# Minibinder substitutions against a periplasmic heavy metal sensor

The target is a periplasmic heavy metal sensor from Burkholderiales, possibly a single domain of it.

Target sequence: MRLLLAVLALTLAPGAFAQHAGHAHQAGGYAGMQNRDIKALSDEQVADLREGRDMGASLPAELNGVPGPMHVLQLASQLGVSPEQRQSIERITSDMKTKAQALGAQVIEAESNLDRAFRTMTADEPGIEAATARIAASQAQLRAVHLVAHLQTRRLLTDQQVAAYNQARGYAAAN

Starting binder: DDASNVSEDEFRELLKGVDDEDLRDEAMNMYEFFQKHNDTPSYKKFFSKLYRLLKSGKHGSSDYEKELQKVLDDFFDSY

Backbone model:
Amino acid sequence: MRLLLAVLALTLAPGAFAQHAGHAHQAGGYAGMQNRDIKALSDEQVADLREGRDMGASLPAELNGVPGPMHVLQLASQLGVSPEQRQSIERITSDMKTKAQALGAQVIEAESNLDRAFRTMTADEPGIEAATARIAASQAQLRAVHLVAHLQTRRLLTDQQVAAYNQARGYAAAN
Amino acid sequence: DDASNVSEDEFRELLKGVDDEDLRDEAMNMYEFFQKHNDTPSYKKFFSKLYRLLKSGKHGSSDYEKELQKVLDDFFDSY
Repeated sequence: MRLLLAVLALTLAPGAFAQHAGHAHQAGGYAGMQNRDIKALSDEQVADLREGRDMGASLPAELNGVPGPMHVLQLASQLGVSPEQRQSIERITSDMKTKAQALGAQVIEAESNLDRAFRTMTADEPGIEAATARIAASQAQLRAVHLVAHLQTRRLLTDQQVAAYNQARGYAAAN
Repeated sequence: DDASNVSEDEFRELLKGVDDEDLRDEAMNMYEFFQKHNDTPSYKKFFSKLYRLLKSGKHGSSDYEKELQKVLDDFFDSY
């Protein structure tokens, strides 16, 4: 009993250490991010945008049973994708990637401009509204590129191929 | 480290250790896709991970095949 209380008291004494260490350890959740070139974008996000990666844009299509070109290519053998279908889906993938990379670069540029306006103390309300509208427009177009690629891919597939796709991806519920 | 230089014959030989035919087919489709897009840094990372996993000699366990499936899914989920 007494030994446990003494141990508990010693354990509780670290409160003074934790108070000072806590303040050092409880720097704001953004601490360290002030060193980014573009404060709103992580290095990973910049790389994803430059590569034209989906970044979750296609989920409304994918999760509502509209296959995308990449996963159809992944599963091409299982789906019985013909050589003609494969060639068309590869063109869809290439066009999507080219457009997504161009729009990703536009997002990066628009975010960089907004960041610069604050860094140089030249930001004002009309400039912020214009800059954020440009960012939003580029992001909307980027999302549309990925969703359109899903739509174009779906049009090349039979209903049987789409059903096989959803089964293979785990979207079809078992009875 | 030089996974980008793996020939098709070498890659098919590595796949013989994978029991699941669908996993072998998906891996082959990843190989073919990567050969067309090997200038993309993230694709190089995913393919190197796949190649290293195939060379690991851990064939035949369910954990190994789950790990293979995850690498394949992550690669193709990129887009």

All structures and binding outcomes here come from computation, and none has been measured.

## Round 1: p.Glu26Ala, p.Asp73Asn and p.Tyr79Asp

Binder Glu26, in helix 2, hydrogen-bonds to target Gln74 and Gln78. Binder Asp73, in helix 4, engages target Gln74 and Arg169, while the binder's terminal Tyr79 lies against target Gly52, Arg53, Met70 and Met96. The predicted effect is strongly negative. No reliable placement emerges, and the blame cannot be divided, so the starting binder remains the working design.

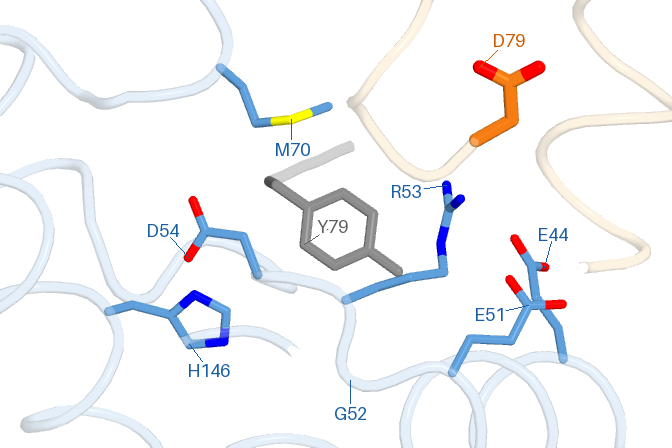
The variant with p.Tyr79Asp is overlaid on the earlier pose near target Glu51, Arg53 and Met70, with the old side chain gray, the new one orange and target residues blue. Each close-up shows one of several predicted models, with close polar atoms joined by dashes; some don't hold up in repeat predictions, and the text doesn't count them.

## Round 2: p.Leu72Arg

Leu72, in binder helix 4, only grazes target Gln74. The modelled interaction gets weaker, and the substitution is dropped. Arginine rests against Gln74, but binder Glu26 and Asp73 lose their hydrogen bonds to it, suggesting that the newcomer disturbs more useful partners.

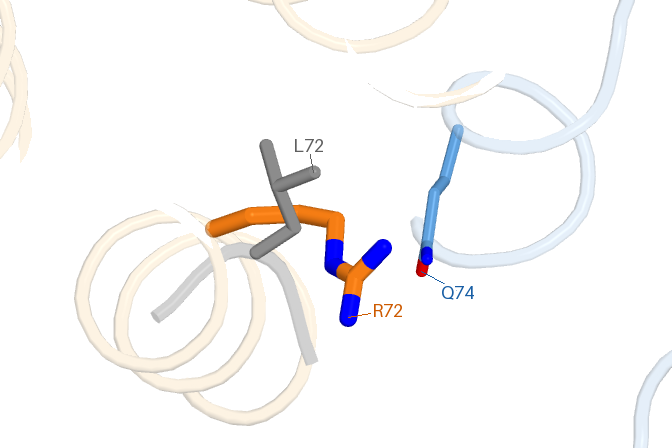
Binder p.Leu72Arg is shown beside target Gln74.

## Round 3: p.Glu26Asp

Binder Glu26 touches target Leu75 as well as bonding to Gln74 and Gln78. This substitution is expected to reduce affinity sharply and is not kept. The binder has no dependable pose. Aspartate retains the charge but is one methylene shorter, so reach probably matters here.

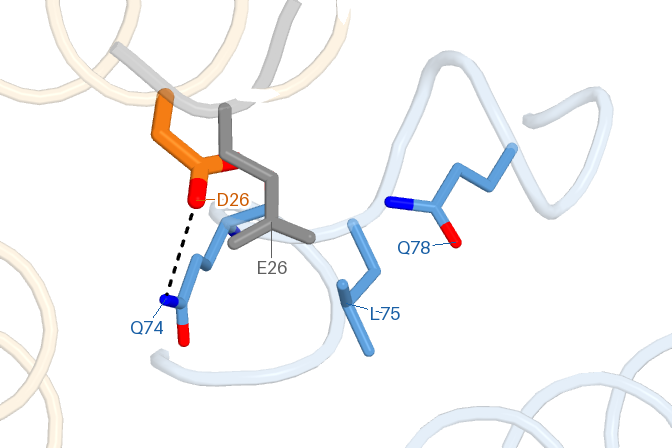
Binder p.Glu26Asp is shown with target Gln74, Leu75 and Gln78.

## Round 4: p.Leu72Phe

Binder Leu72 sits at the fringe of target Gln74. The predicted effect is roughly neutral, leaving the working design unchanged. Phenylalanine finds no lasting partner. Binder Asn29 gains contacts while its helix 2 neighbours lose some, perhaps an even trade.

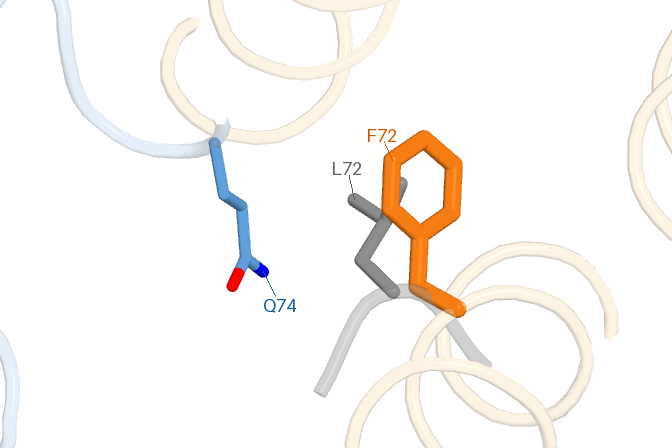
Binder p.Leu72Phe is shown near target Gln74.

## Round 5: p.Glu26Gln and p.Tyr79Trp

Binder Glu26 bonds to target Gln74 and Gln78, and binder Tyr79 bonds to the backbone of target Glu51. Together the substitutions are expected to enhance affinity, and this becomes the working design. Gln26 preserves glutamate's reach and contacts without its charge. Trp79 lies against target Met70 and Lys97 but gives up the backbone bond, and binder Thr40 loses its contacts. This round cannot apportion the credit.

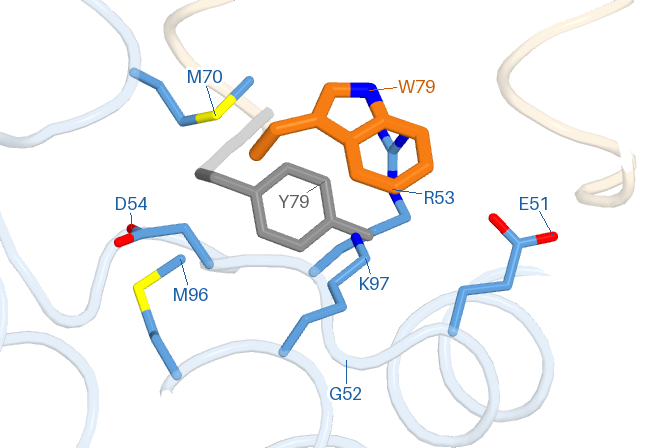
Binder p.Tyr79Trp is shown among target Glu51, Arg53, Met70, Met96 and Lys97.

## Round 6: p.Glu13Asp and p.Gln26Glu

Glu13, in binder helix 1, has no steady partner, whereas binder Gln26 meets target Gln74, Leu75 and Gln78. The modelled interaction weakens, so Glu13 and Gln26 stay. The contacts are unchanged and offer no explanation. A neutral amide may suit this uncharged patch better, although an indirect effect of Asp13 remains possible.

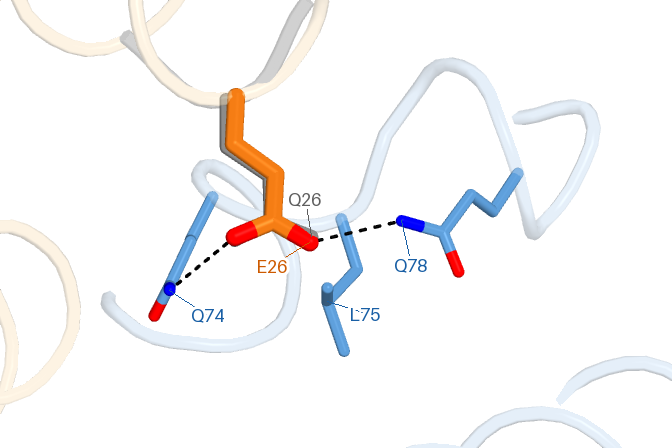
Binder p.Gln26Glu is shown with target Gln74, Leu75 and Gln78.

## Round 7: p.Phe33Tyr, p.Leu72Val and p.Trp79Phe

Phe33, in binder helix 2, covers target Met70, Leu73 and Thr93. Binder Leu72 skims target Gln74, and binder Trp79 touches target Met70 and Lys97. The predicted effect is negative, and the set is discarded. The binder shifts, bringing Tyr33 and Phe79 to target Lys99 and Ala102 and Val72 near target Gln106. Leaving the Met70 surface plausibly explains the loss, but no single substitution can be blamed.

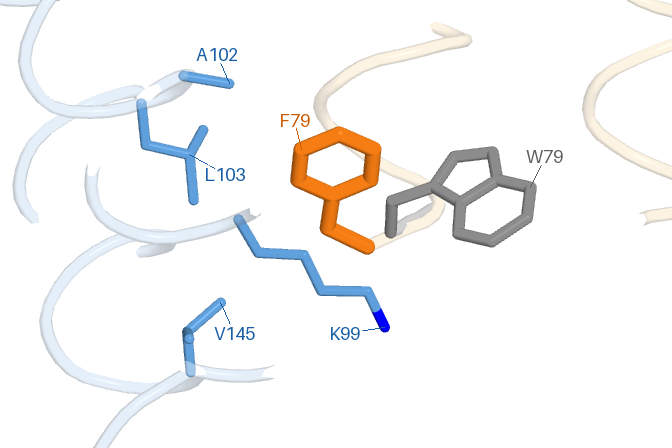
For p.Trp79Phe, the old binder is overlaid on the new pose near target Lys99, Ala102 and Leu103.

## Round 8: p.Ser78Leu

In the working design, Ser78 at the end of binder helix 4 only brushes target Arg53. The modelled interaction gets stronger, and leucine is carried forward. Leu78 leans on Arg53 and forms a backbone-to-backbone hydrogen bond with target Asp54, while binder Thr40 and Trp79 engage target Glu51. Leucine probably covers the hydrocarbon part of the arginine, steadying the binder's end against this loop.

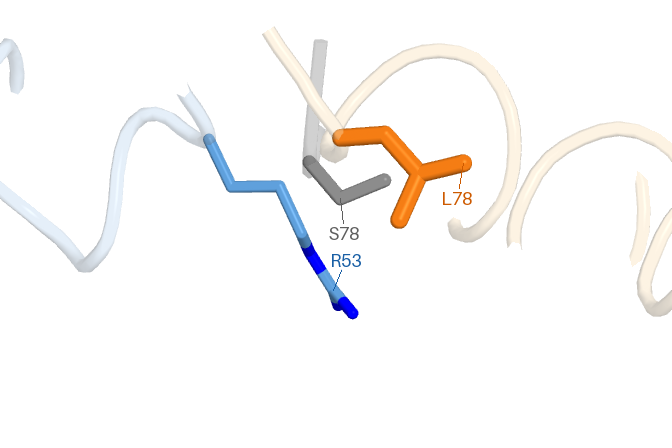
Binder p.Ser78Leu is shown beside target Arg53.

## Round 9: p.Asp39Met

Asp39, in a binder loop, forms a salt bridge with target Lys97. A large reduction in affinity is expected, so aspartate stays. Methionine makes no persistent contact, and with nothing else substituted, the lost charge pair is the likely cause.

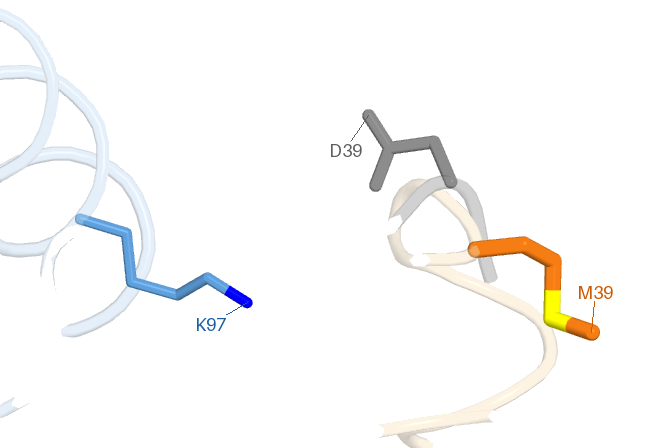
Binder p.Asp39Met is shown near target Lys97.

## Round 10: p.Ser42Tyr, p.Leu72Asp and p.Phe75Ile

Ser42, in binder helix 3, hydrogen-bonds to target Glu51 and Arg53. In binder helix 4, Leu72 and Phe75 lightly touch target Gln74 and Met70, respectively. The modelled interaction gets much weaker, and none is retained. No trustworthy pose results. Tyrosine may be too bulky for serine's place, though the helix 4 substitutions could also be responsible.

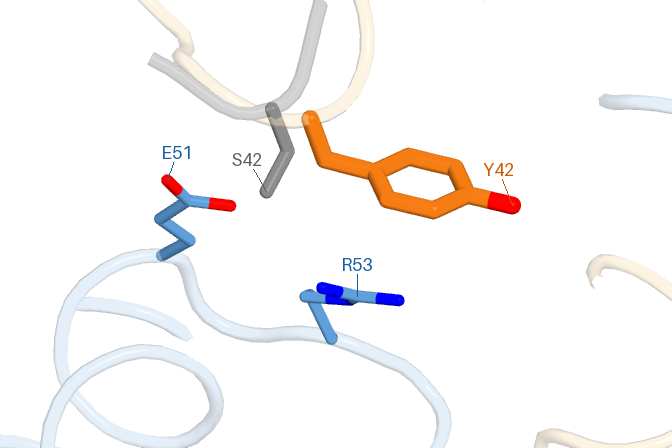
The variant with p.Ser42Tyr is overlaid on the earlier pose beside target Glu51 and Arg53.

## Round 11: p.Gln69Leu and p.Phe75Tyr

In binder helix 4, Gln69 makes glancing contact with target Gln74, as Phe75 does with target Met70. The pair is expected to reduce affinity and is set aside. Leu69 has no steady partner, Tyr75 remains marginal, and binder Phe76 gains contact with target Leu73. These small differences do not explain the decline.

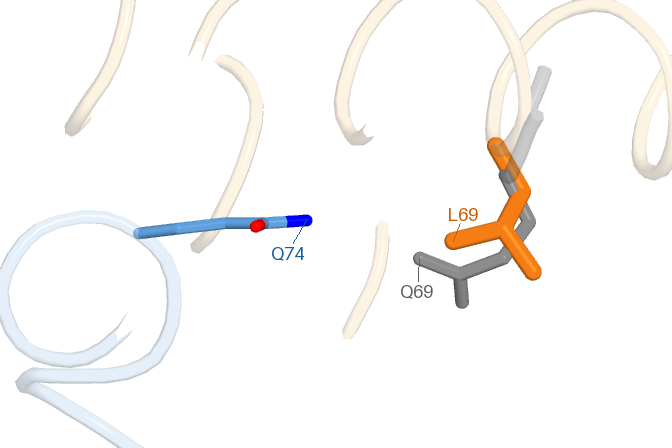
Binder p.Gln69Leu is shown near target Gln74.

## Round 12: p.Asp22Glu and p.Phe76Tyr

Asp22, in binder helix 2, touches target Gln78, and Phe76, in binder helix 4, rests on target Met70, His71 and Gln74. Predicted affinity is about the same, and the working design stands. Glu22 keeps its contact, while Tyr76 lets go of His71. Binder Phe34 takes over from Phe33 at Met70, which may help offset the losses.

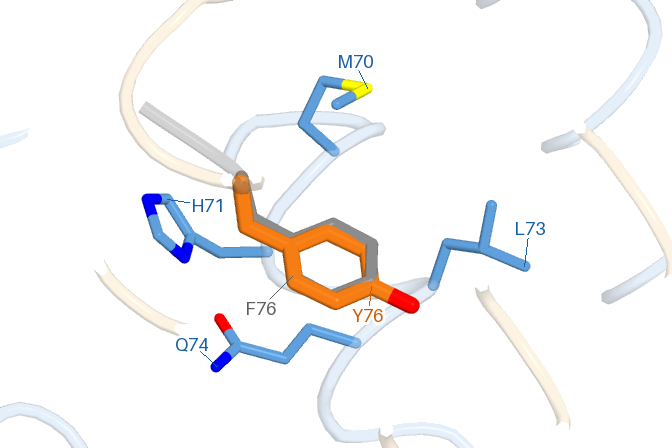
Binder p.Phe76Tyr is shown with target Met70, His71, Leu73 and Gln74.

## Round 13: p.Pro41Val and p.Leu78Asp

Pro41, in binder helix 3, grazes target Glu51, while binder Leu78 engages target Arg53 and Asp54. The predicted effect is negative, so neither is adopted. Val41 only skims Arg53. Asp78 keeps the backbone bond to Asp54 but neither covers Arg53 nor forms a salt bridge with it, and binder Ser42 and Trp79 lose backbone-mediated bonds to Glu51. This fits a preference for nonpolar bulk at 78, though Val41 may contribute.

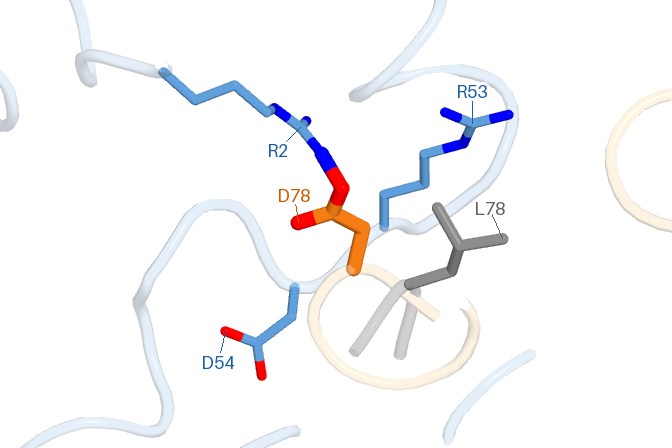
Binder p.Leu78Asp is shown with target Arg53 and Asp54.

## Round 14: p.Phe33Tyr, p.Tyr43Glu and p.Trp79Tyr

Binder Phe33 covers target Met70, Leu73 and Thr93, and Tyr43, in binder helix 3, has no steady partner. Binder Trp79 touches target Met70, Met96 and Lys97 and bonds to the Glu51 backbone. The combination is expected to enhance affinity and becomes the working design.

Tyr33 keeps phenylalanine's contacts, so it does not by itself force the shift of round 7. Glu43 adds a salt bridge to Lys97, and Tyr79 extends its contacts to target Gly52 and Arg53, although binder Asp73 loses its salt bridge to target Arg169. The new charge pair and broader packing are plausible contributors, neither tested alone.

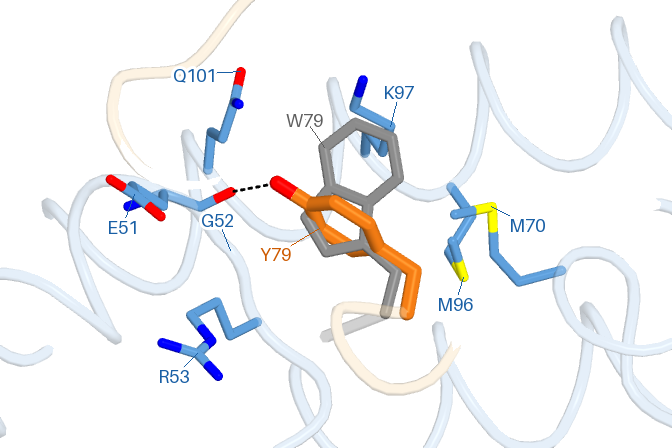
Binder p.Trp79Tyr is shown among target Glu51, Gly52, Arg53, Met70, Met96 and Lys97.

## Round 15: p.Gln35Met and p.His37Asn

Gln35, in binder helix 2, makes no lasting contact, and His37, in the following loop, brushes target Lys97. The modelled interaction is essentially unchanged, and the pair is not kept. Met35 stays unengaged and Asn37 only skims target Ser94 and Lys97, so both positions seem peripheral.

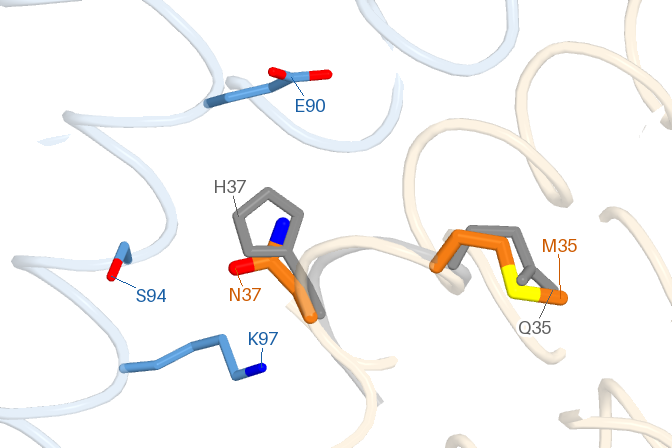
Binder p.His37Asn and p.Gln35Met are shown with target Glu90, Ser94 and Lys97.

## The final design

The best design comes from round 14 and carries p.Glu26Gln, p.Phe33Tyr, p.Tyr43Glu and p.Ser78Leu, with position 79 back at tyrosine. Its interface is modelled with confidence, and its predicted binding is far stronger than the starting binder's.

Final binder: DDASNVSEDEFRELLKGVDDEDLRDQAMNMYEYFQKHNDTPSEKKFFSKLYRLLKSGKHGSSDYEKELQKVLDDFFDLY

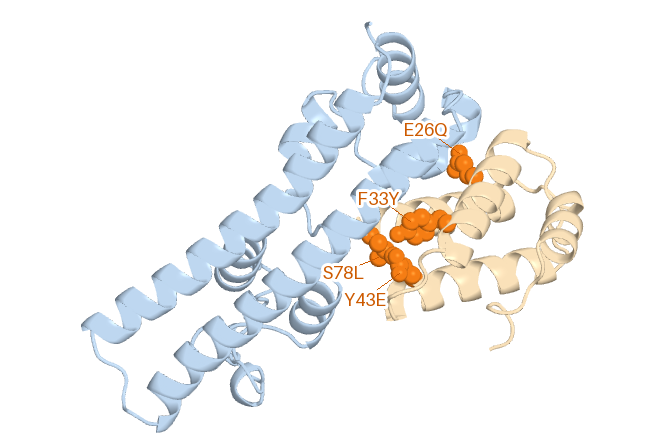
The final complex shows the target in pale blue and the binder in pale orange, with side chains that differ from the start as orange spheres.

## What this target wants from a binder

The predictions favor aromatic side chains at binder positions 33, 76 and 79 around target Met70, with tyrosine at 79 also reaching the Glu51 backbone. Position 26 does best with a long, neutral amide facing target Gln74 and Gln78, and position 78 with leucine against target Arg53.

Target Lys97 calls for acidic partners, clearly at binder position 39 and possibly at 43. Binder Ser42 supplies a small hydrogen-bonding partner for target Glu51. Binder Glu32 and Lys36 pair with target Arg86 and Glu90, and binder Asn29, Asp73 and Asp77 add hydrogen bonds, although none of these is tested alone.

The predictions argue against shortening position 26, removing the charge at 39 or placing arginine at 72. Aspartate at 78 or 79 and a bulky residue at 42 also look unfavorable, but that evidence comes only from combined substitutions.